# Reading a nanobody interface with RidA, mutation by mutation

The target is the bacterial enamine deaminase RidA. Its site is mostly helical, mixing small nonpolar side chains with charged ones and a few loop residues.

Target sequence: MGDVRRELSNPPGVHPPQAHYSHVARAGQTLYISGQLAMDASGAVVGVGDARAQARQCYANLTAILAHYGGRLGHLVKTTTYITHWAYRPLVAAARDELFPAPPYPANTLVVVQGLAEPQFLVEIEGIAVLD

Starting nanobody: QVQLVETGGGLVQPGGSLRLSCTASGFNFLDSVMNWVRQAPGKGLEWLSGIIVYIDTKSYADSVKGRFTISRDNAKNTLYLQMNSLQPDDTAVYFCARGGFYPPNDGISAMDYWGQGTQVTVSS

Predicted complex (target, then binder):
């Protein structure tokens, strides 16, 4: 039963949070990462109408967040993937195939939802990482 | 094991250009954040540019914006730095490094693997 310190932060290299939340909560070596939307570091929406481009941007945001803590996508243990239409599933899968080309793979939940924070967002990806 | 090897340094006259290369091996280049960092004689480390390899998202320090261009070739696992309009105060050892990220200085401390560096000397 060691001391677990909790740190809430907004790493540089991603857009600022769009509301009252943090991008990351760190507890020891575990990172709880808020759902990433298809927004670049400037706050511009990327890939309007293009779920593949949006999935790629979500993973790029996760990459930037993890790199701040010395991590990589390989430190993800769980992702939760939200899409607004089942037809986007193969497009998100294509992005995952590029980034996780070989086992072991992070655990994943994929769900189709009625909508995300704004109508132009088609994909949202949240994650849990365990650092070395 | 992770290896980063810089090449392309050398002597160049003021106003000239050089292209640095950094060949990466031993890790998945595609899921990386990669950077160029330099150390001028007697100075600390200065972050110059970074890239999210997967989607080619680039950042630059103000001191080099407009003169330097970071790029990569994913098929060759190679990072590049095109340096134009070089001046004597660009003289430094140039490193490629994995990890961390723009914009802040704290990103350098999060970089976990570094190349050996390549010397760039700008003089008449």
């Amino acid at each position: 039963m060691g001391d677990v310190r909790r740190e809430l932060s907004n790493p540089p290299g991603v857009h600022p949070p769009q509301a009252h939340y943090s991008h990351v909560a760190r507890a020891g070596q575990t990172l709880y990462i808020s759902g990433q939307l298809a927004m670049d570091a400037s706050g511009a929406v990327v890939g309007v109408g293009d779920a593949r481009a949006q999935a790629r941007q979500c993973y790029a945001n996760l990459t930037a967040i993890l790199a701040h803590y010395g991590g990589r996508l390989g430190h993800l243990v769980k992702t939760t993937t939200y899409i607004t239409h089942w037809a986007y599933r193969p497009l998100v899968a294509a992005a995952r195939d590029e980034l996780f080309p070989a086992p072991p793979y992070p655990a994943n939940t994929l769900v189709v939802v009625q909508g995300l924070a704004e109508p132009q967002f088609l994909v949202e990806i949240e994650g849990i990482a365990v650092l070395d | 094991q992770v290896q980063l090897v810089e090449t392309g340094g050398g002597l160049v006259q003021p106003g000239g250009s050089l292209r640095l290369s950094c060949t990466a091996s031993g890790f998945n280049f595609l899921d990386s954040v990669m950077n160029w960092v330099r150390q001028a004689p007697g100075k600390g480390l200065e972050w110059l540019s970074g890239i999210i390899v997967y989607i080619d998202t680039k950042s630059y320090a103000d001191s080099v914006k407009g003169r330097f261009t970071i790029s990569r070739d994913n098929a060759k696992n190679t990072l590049y730095l095109q340096m134009n309009s070089l001046q004597p105060d660009d003289t430094a050892v140039y490193f490629c490094a994995r990890g961390g990220f723009y914009p802040p200085n704290d990103g350098i401390s999060a970089m976990d693997y570094w190349g050996q560096g390549t010397q760039v000397t700008v003089s008449s």

Numbering is sequential along each chain and follows no antibody scheme. At the start, the binder's CDR1 loop meets target Ala67, Leu73 and Glu98, CDR2 covers target Arg56, Ala60, Glu98 and Leu99, and CDR3 reaches target Gly13, Ala67 and Arg72.

None of these binders was made or tested, so all structures and binding effects are predictions. Each mutant is built on and compared with the current lead, the best design so far.

## Y54I and P104D

Binder Tyr54 in CDR2 rests against target Arg56, Glu98 and Leu99 and hydrogen-bonds to Glu98, while Pro104 in CDR3 has no steady partner. What do isoleucine and aspartate do in their places?

Result: The mutant ranks lower and has no reliable pose. Neither mutation can be blamed individually.

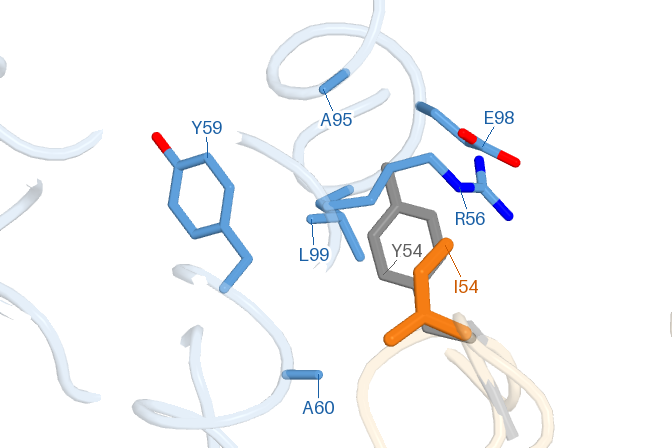
Y54I near target Arg56, Glu98 and Leu99, with the old side chain gray, the new one orange and target residues blue. In every panel, a dashed line is a polar contact in that particular model; the description keeps to bonds found in a majority of the models.

## D31Y

Binder Asp31 in CDR1 lies against target Leu73. Does a tyrosine ring suit that spot?

Result: D31Y is expected to reduce affinity sharply, and the binder cannot be placed with confidence. The ring may be too bulky, or the aspartate's charge may matter.

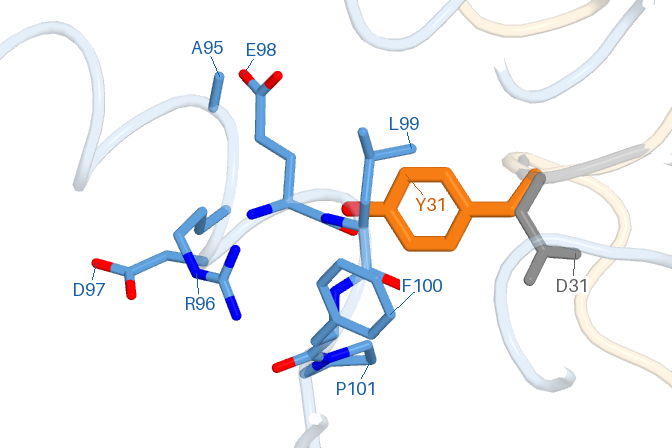
D31Y laid onto the earlier pose, near target residues Ala95 to Pro101.

## Y54I

What happens when binder Tyr54 alone, with its contacts to target Arg56, Glu98 and Leu99, becomes isoleucine?

Result: This mutant comes out far behind in the prediction, with an uncertain pose. Losing the ring and its hydrogen bond probably costs this design an anchor. The milder drop alongside P104D suggests that aspartate partly compensates.

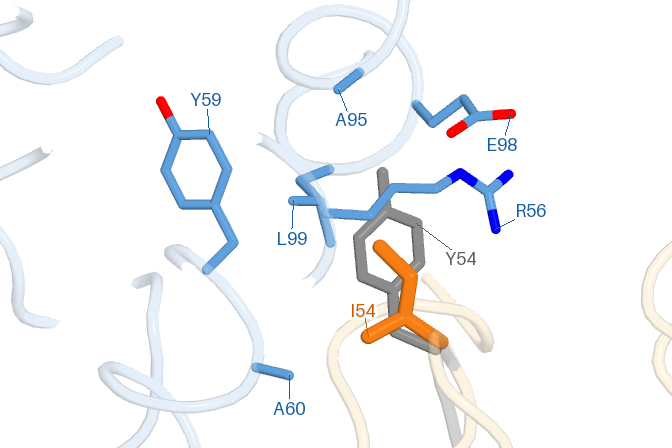
Y54I among target Arg56, Ala60, Glu98 and Leu99.

## Y102G

Binder Tyr102 in CDR3 only grazes target Pro12 and Gly13. What follows from removing its side chain?

Result: Y102G is predicted to boost binding, and the mutant becomes the current lead. Gly102 makes no lasting target contact, so the benefit may come from letting the loop settle more easily.

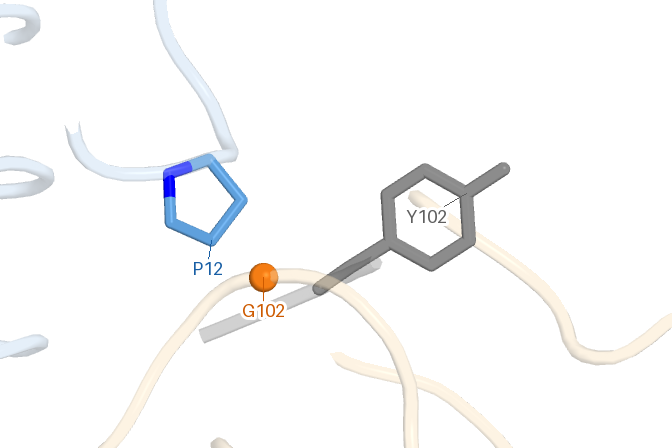
Y102G beside target Pro12.

## L30N and Y54I

Binder Leu30 in CDR1 touches target Glu98 and Leu99, as does Tyr54. How does a polar asparagine at 30 fare with isoleucine at 54?

Result: The pair is far inferior by the score and yields no dependable pose. Both mutations plausibly loosen the same patch.

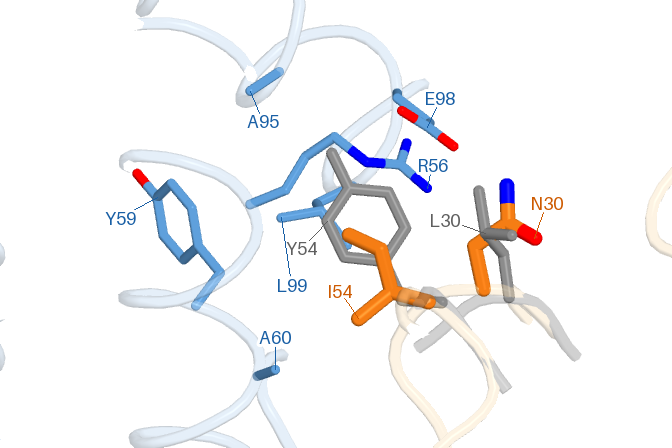
L30N and Y54I near target Arg56, Glu98 and Leu99.

## I55W and G100I

Binder Ile55 in CDR2 contacts target Arg56 and Ala60, and Gly100 in CDR3 shares a backbone hydrogen bond with target Ala67. What if both grow larger?

Result: The mutant ranks lower. Trp55 adds target Leu99 and a hydrogen bond to Thr63, while Ile100 meets target His68. However, the binder shifts and CDR1 loses contacts with target Leu73, Glu98 and Leu99, which may outweigh those gains.

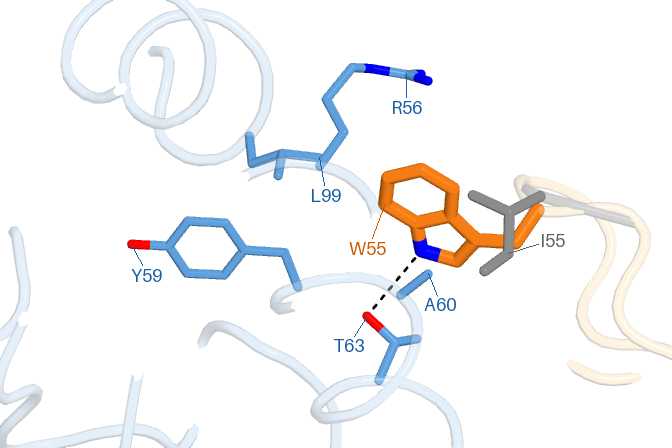
I55W near target Arg56, Ala60, Thr63 and Leu99, with the old binder laid onto the new pose.

## I52W and A110I

Binder Ile52 in CDR2 sits on target Ala60, while Ala110 in CDR3 brushes target Ala67, His68 and Gly70. How do bigger hydrophobic side chains fare here?

Result: They are predicted to diminish binding greatly, and no clear pose emerges. Crowding is a possible cause at either position.

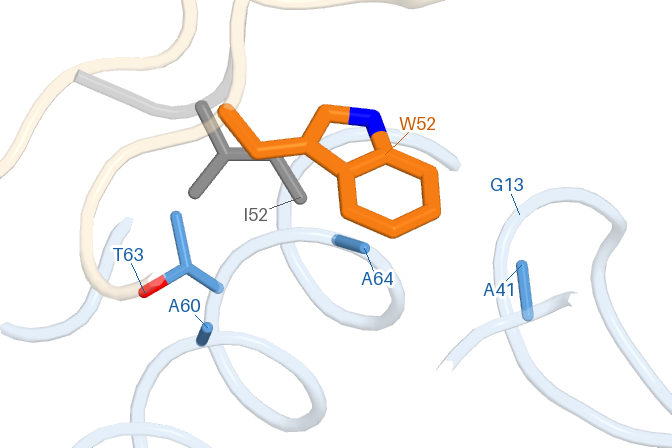
I52W laid onto the earlier pose, near target Ala60, Thr63 and Ala64.

## Y54I with Gly102 present

Binder Tyr54 still engages target Arg56, Glu98 and Leu99. How does isoleucine alone compare now that the current lead carries Y102G?

Result: It ranks far lower, without a trustworthy pose. The glycine apparently does not offset losing the tyrosine.

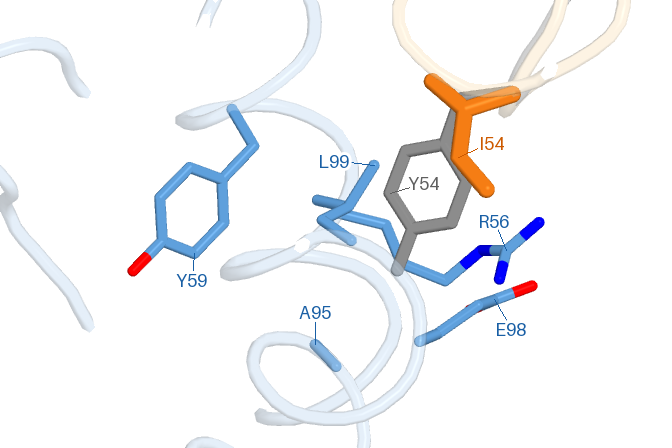
Y54I beside target Arg56, Glu98 and Leu99.

## I55V and A110K

Valine trims binder Ile55 where it meets target Arg56 and Ala60, and lysine lengthens Ala110, which skims target Ala67, His68 and Gly70. What is the combined effect?

Result: The mutant comes out ahead in the prediction, and both mutations join the current lead. Val55 keeps the same partners, while Lys110 hydrogen-bonds to the backbone of target His68 and lies along Tyr69 and Gly70. Binder Asn28 gains a bond to the target Glu98 backbone, though binder Leu30 and Gly100 lose contacts. Lysine's reach is a plausible reason, but valine may contribute.

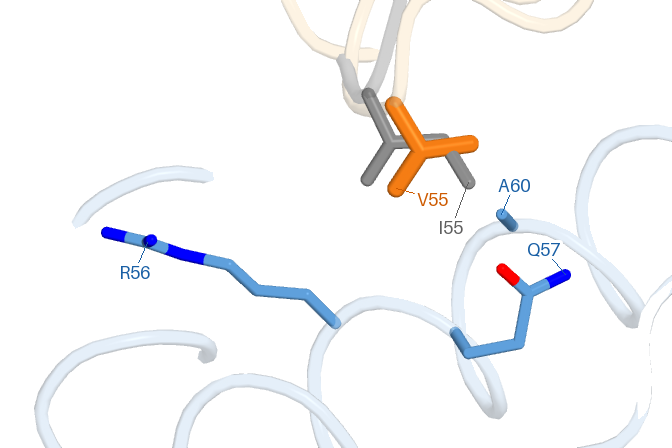
I55V near target Arg56, Gln57 and Ala60.

## N28R and Y54I

Binder Asn28 in CDR1 hydrogen-bonds to the backbone of target Glu98 and Leu99 and touches Pro101. What if it becomes arginine while Tyr54, also bonded to Glu98, becomes isoleucine?

Result: The pair is expected to reduce affinity severely, and its pose is unresolved. Replacing both hydrogen-bonding side chains may release this end of the target helix.

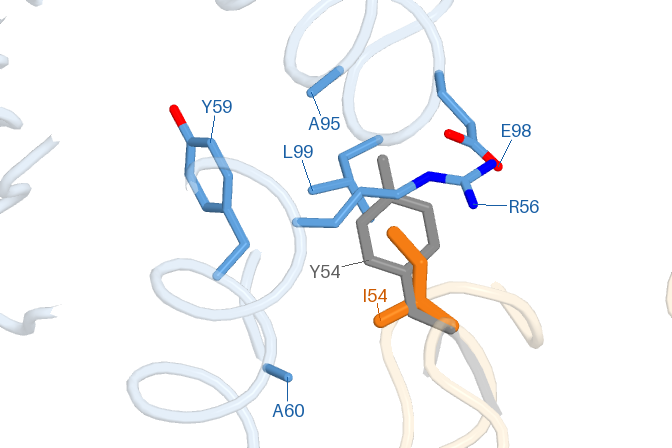
Y54I in the double mutant, near target Arg56, Glu98 and Leu99.

## Y54I and P104D with Val55, Gly102 and Lys110 present

Binder Tyr54 retains target Arg56, Glu98 and Leu99, and Pro104 still lacks a steady contact. How does this pair of mutations fare in the current lead?

Result: The mutant is superior by the score and becomes the current lead. Ile54 nestles against target Arg56, Ala60 and Leu99, and Asp104 hydrogen-bonds to target His68, although binder Val33 leaves target Ala67. Perhaps Asp104 and Lys110 together secure CDR3 enough to make the tyrosine dispensable. The same mutations can thus help or hurt depending on their surroundings.

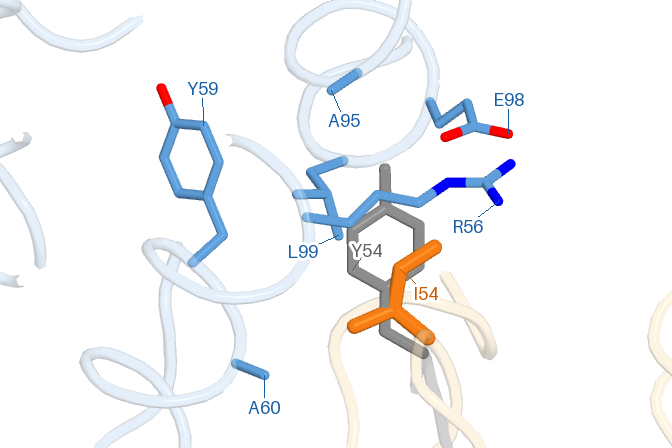
Y54I near target Arg56, Ala60 and Leu99.

## D31L

Binder Asp31 still touches target Leu73. Is leucine a closer match for that nonpolar neighbor?

Result: D31L falls far behind in the prediction, with no convincing pose. Since tyrosine also fares badly, small size or negative charge may matter, but the Leu73 contact does not explain why.

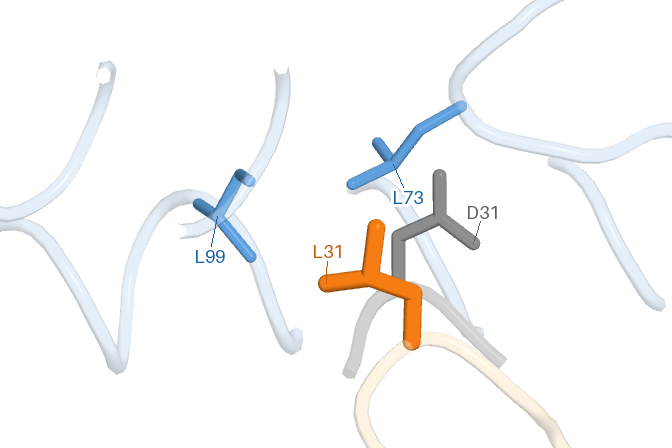
D31L with target Leu73 and Leu99.

## K110E

Binder Lys110 bonds to the backbone of target His68 and rests on Tyr69 and Gly70. What does reversing its charge do?

Result: K110E is predicted to diminish binding substantially. Glu110 stays against those residues but bonds to the Gly70 backbone instead, and contacts elsewhere rearrange. Exposed carbonyl oxygens at the helix end probably prefer a positive hydrogen-bond donor.

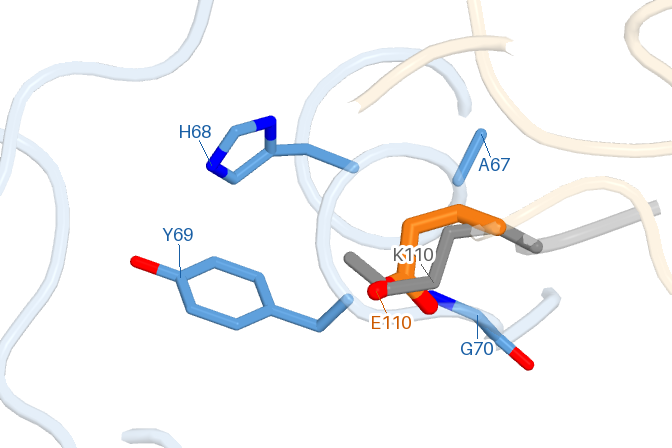
K110E beside target Ala67, His68, Tyr69 and Gly70.

## I54E and D104H

Binder Ile54 contacts target Arg56, Ala60 and Leu99, and Asp104 bonds to target His68. How do glutamate near the arginine and histidine near the histidine fare?

Result: The mutant is far inferior by the score and cannot be reliably positioned. Burying a charge at 54, losing the carboxylate at 104, or both could be responsible.

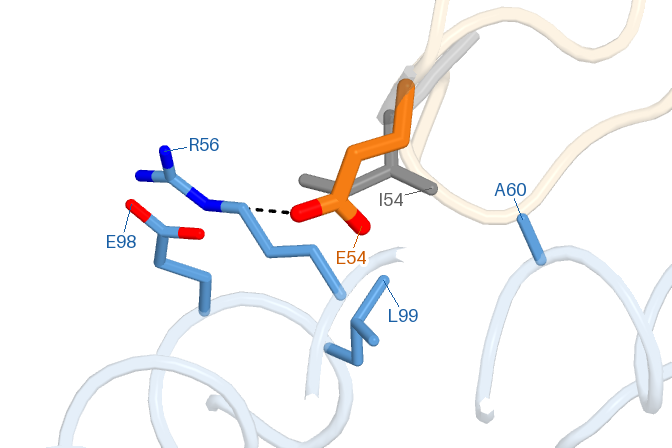
I54E among target Arg56, Ala60, Glu98 and Leu99.

## N28Q and R98H

Binder Asn28 bonds to the backbone of target Glu98 and Leu99, while binder Arg98 in CDR3 lies against the like-charged target Arg72. What comes of a longer amide and a mostly neutral histidine?

Result: The mutant ranks far lower. Gln28 keeps target Leu99 and Pro101 but loses the Glu98 bond, and His98 hardly reaches Arg72. Binder Asp104 and Lys110 also lose their bonds to target His68. These losses may outweigh any relief of repulsion.

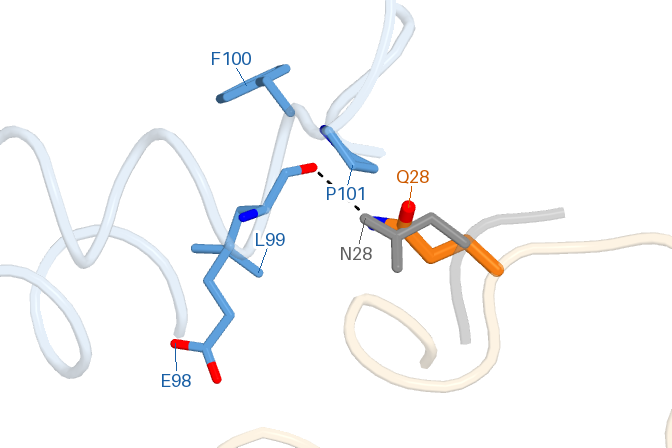
N28Q near target Glu98, Leu99, Phe100 and Pro101.

## What this target wants from a binder

The best design carries Y54I, I55V, Y102G, P104D and A110K. It ranks far higher than the start, and its predicted interface is moderately confident.

Final nanobody: QVQLVETGGGLVQPGGSLRLSCTASGFNFLDSVMNWVRQAPGKGLEWLSGIIVIVDTKSYADSVKGRFTISRDNAKNTLYLQMNSLQPDDTAVYFCARGGFGPDNDGISKMDYWGQGTQVTVSS

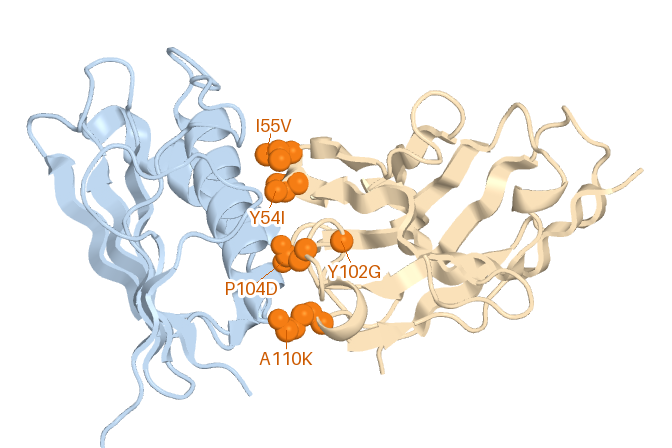
The final complex, with the target pale blue, the binder pale orange and the changed side chains as orange spheres.

In CDR2, the predictions favor compact hydrophobic residues at 52, 54 and 55, over target Arg56, Ala60 and Leu99. Tyrosine is preferred at 54, except when isoleucine comes with all the other retained mutations.

In CDR3, they favor glycine over tyrosine at 102, and aspartate at 104 with lysine at 110 around target His68. Binder Phe101 against target Pro12, Gly13 and Ala67, and the Asp112 salt bridge to target Arg72, also support the modelled interface, though neither is varied. In CDR1, they favor short polar residues: Asp31, and Asn28 for backbone hydrogen bonds.

The predictions argue against large hydrophobic residues at binder position 31 and a negative charge at 110. Tryptophan at 52 or 55, glutamate at 54, and replacing Asn28 or Arg98 also look unfavorable, though that evidence comes only from paired mutations.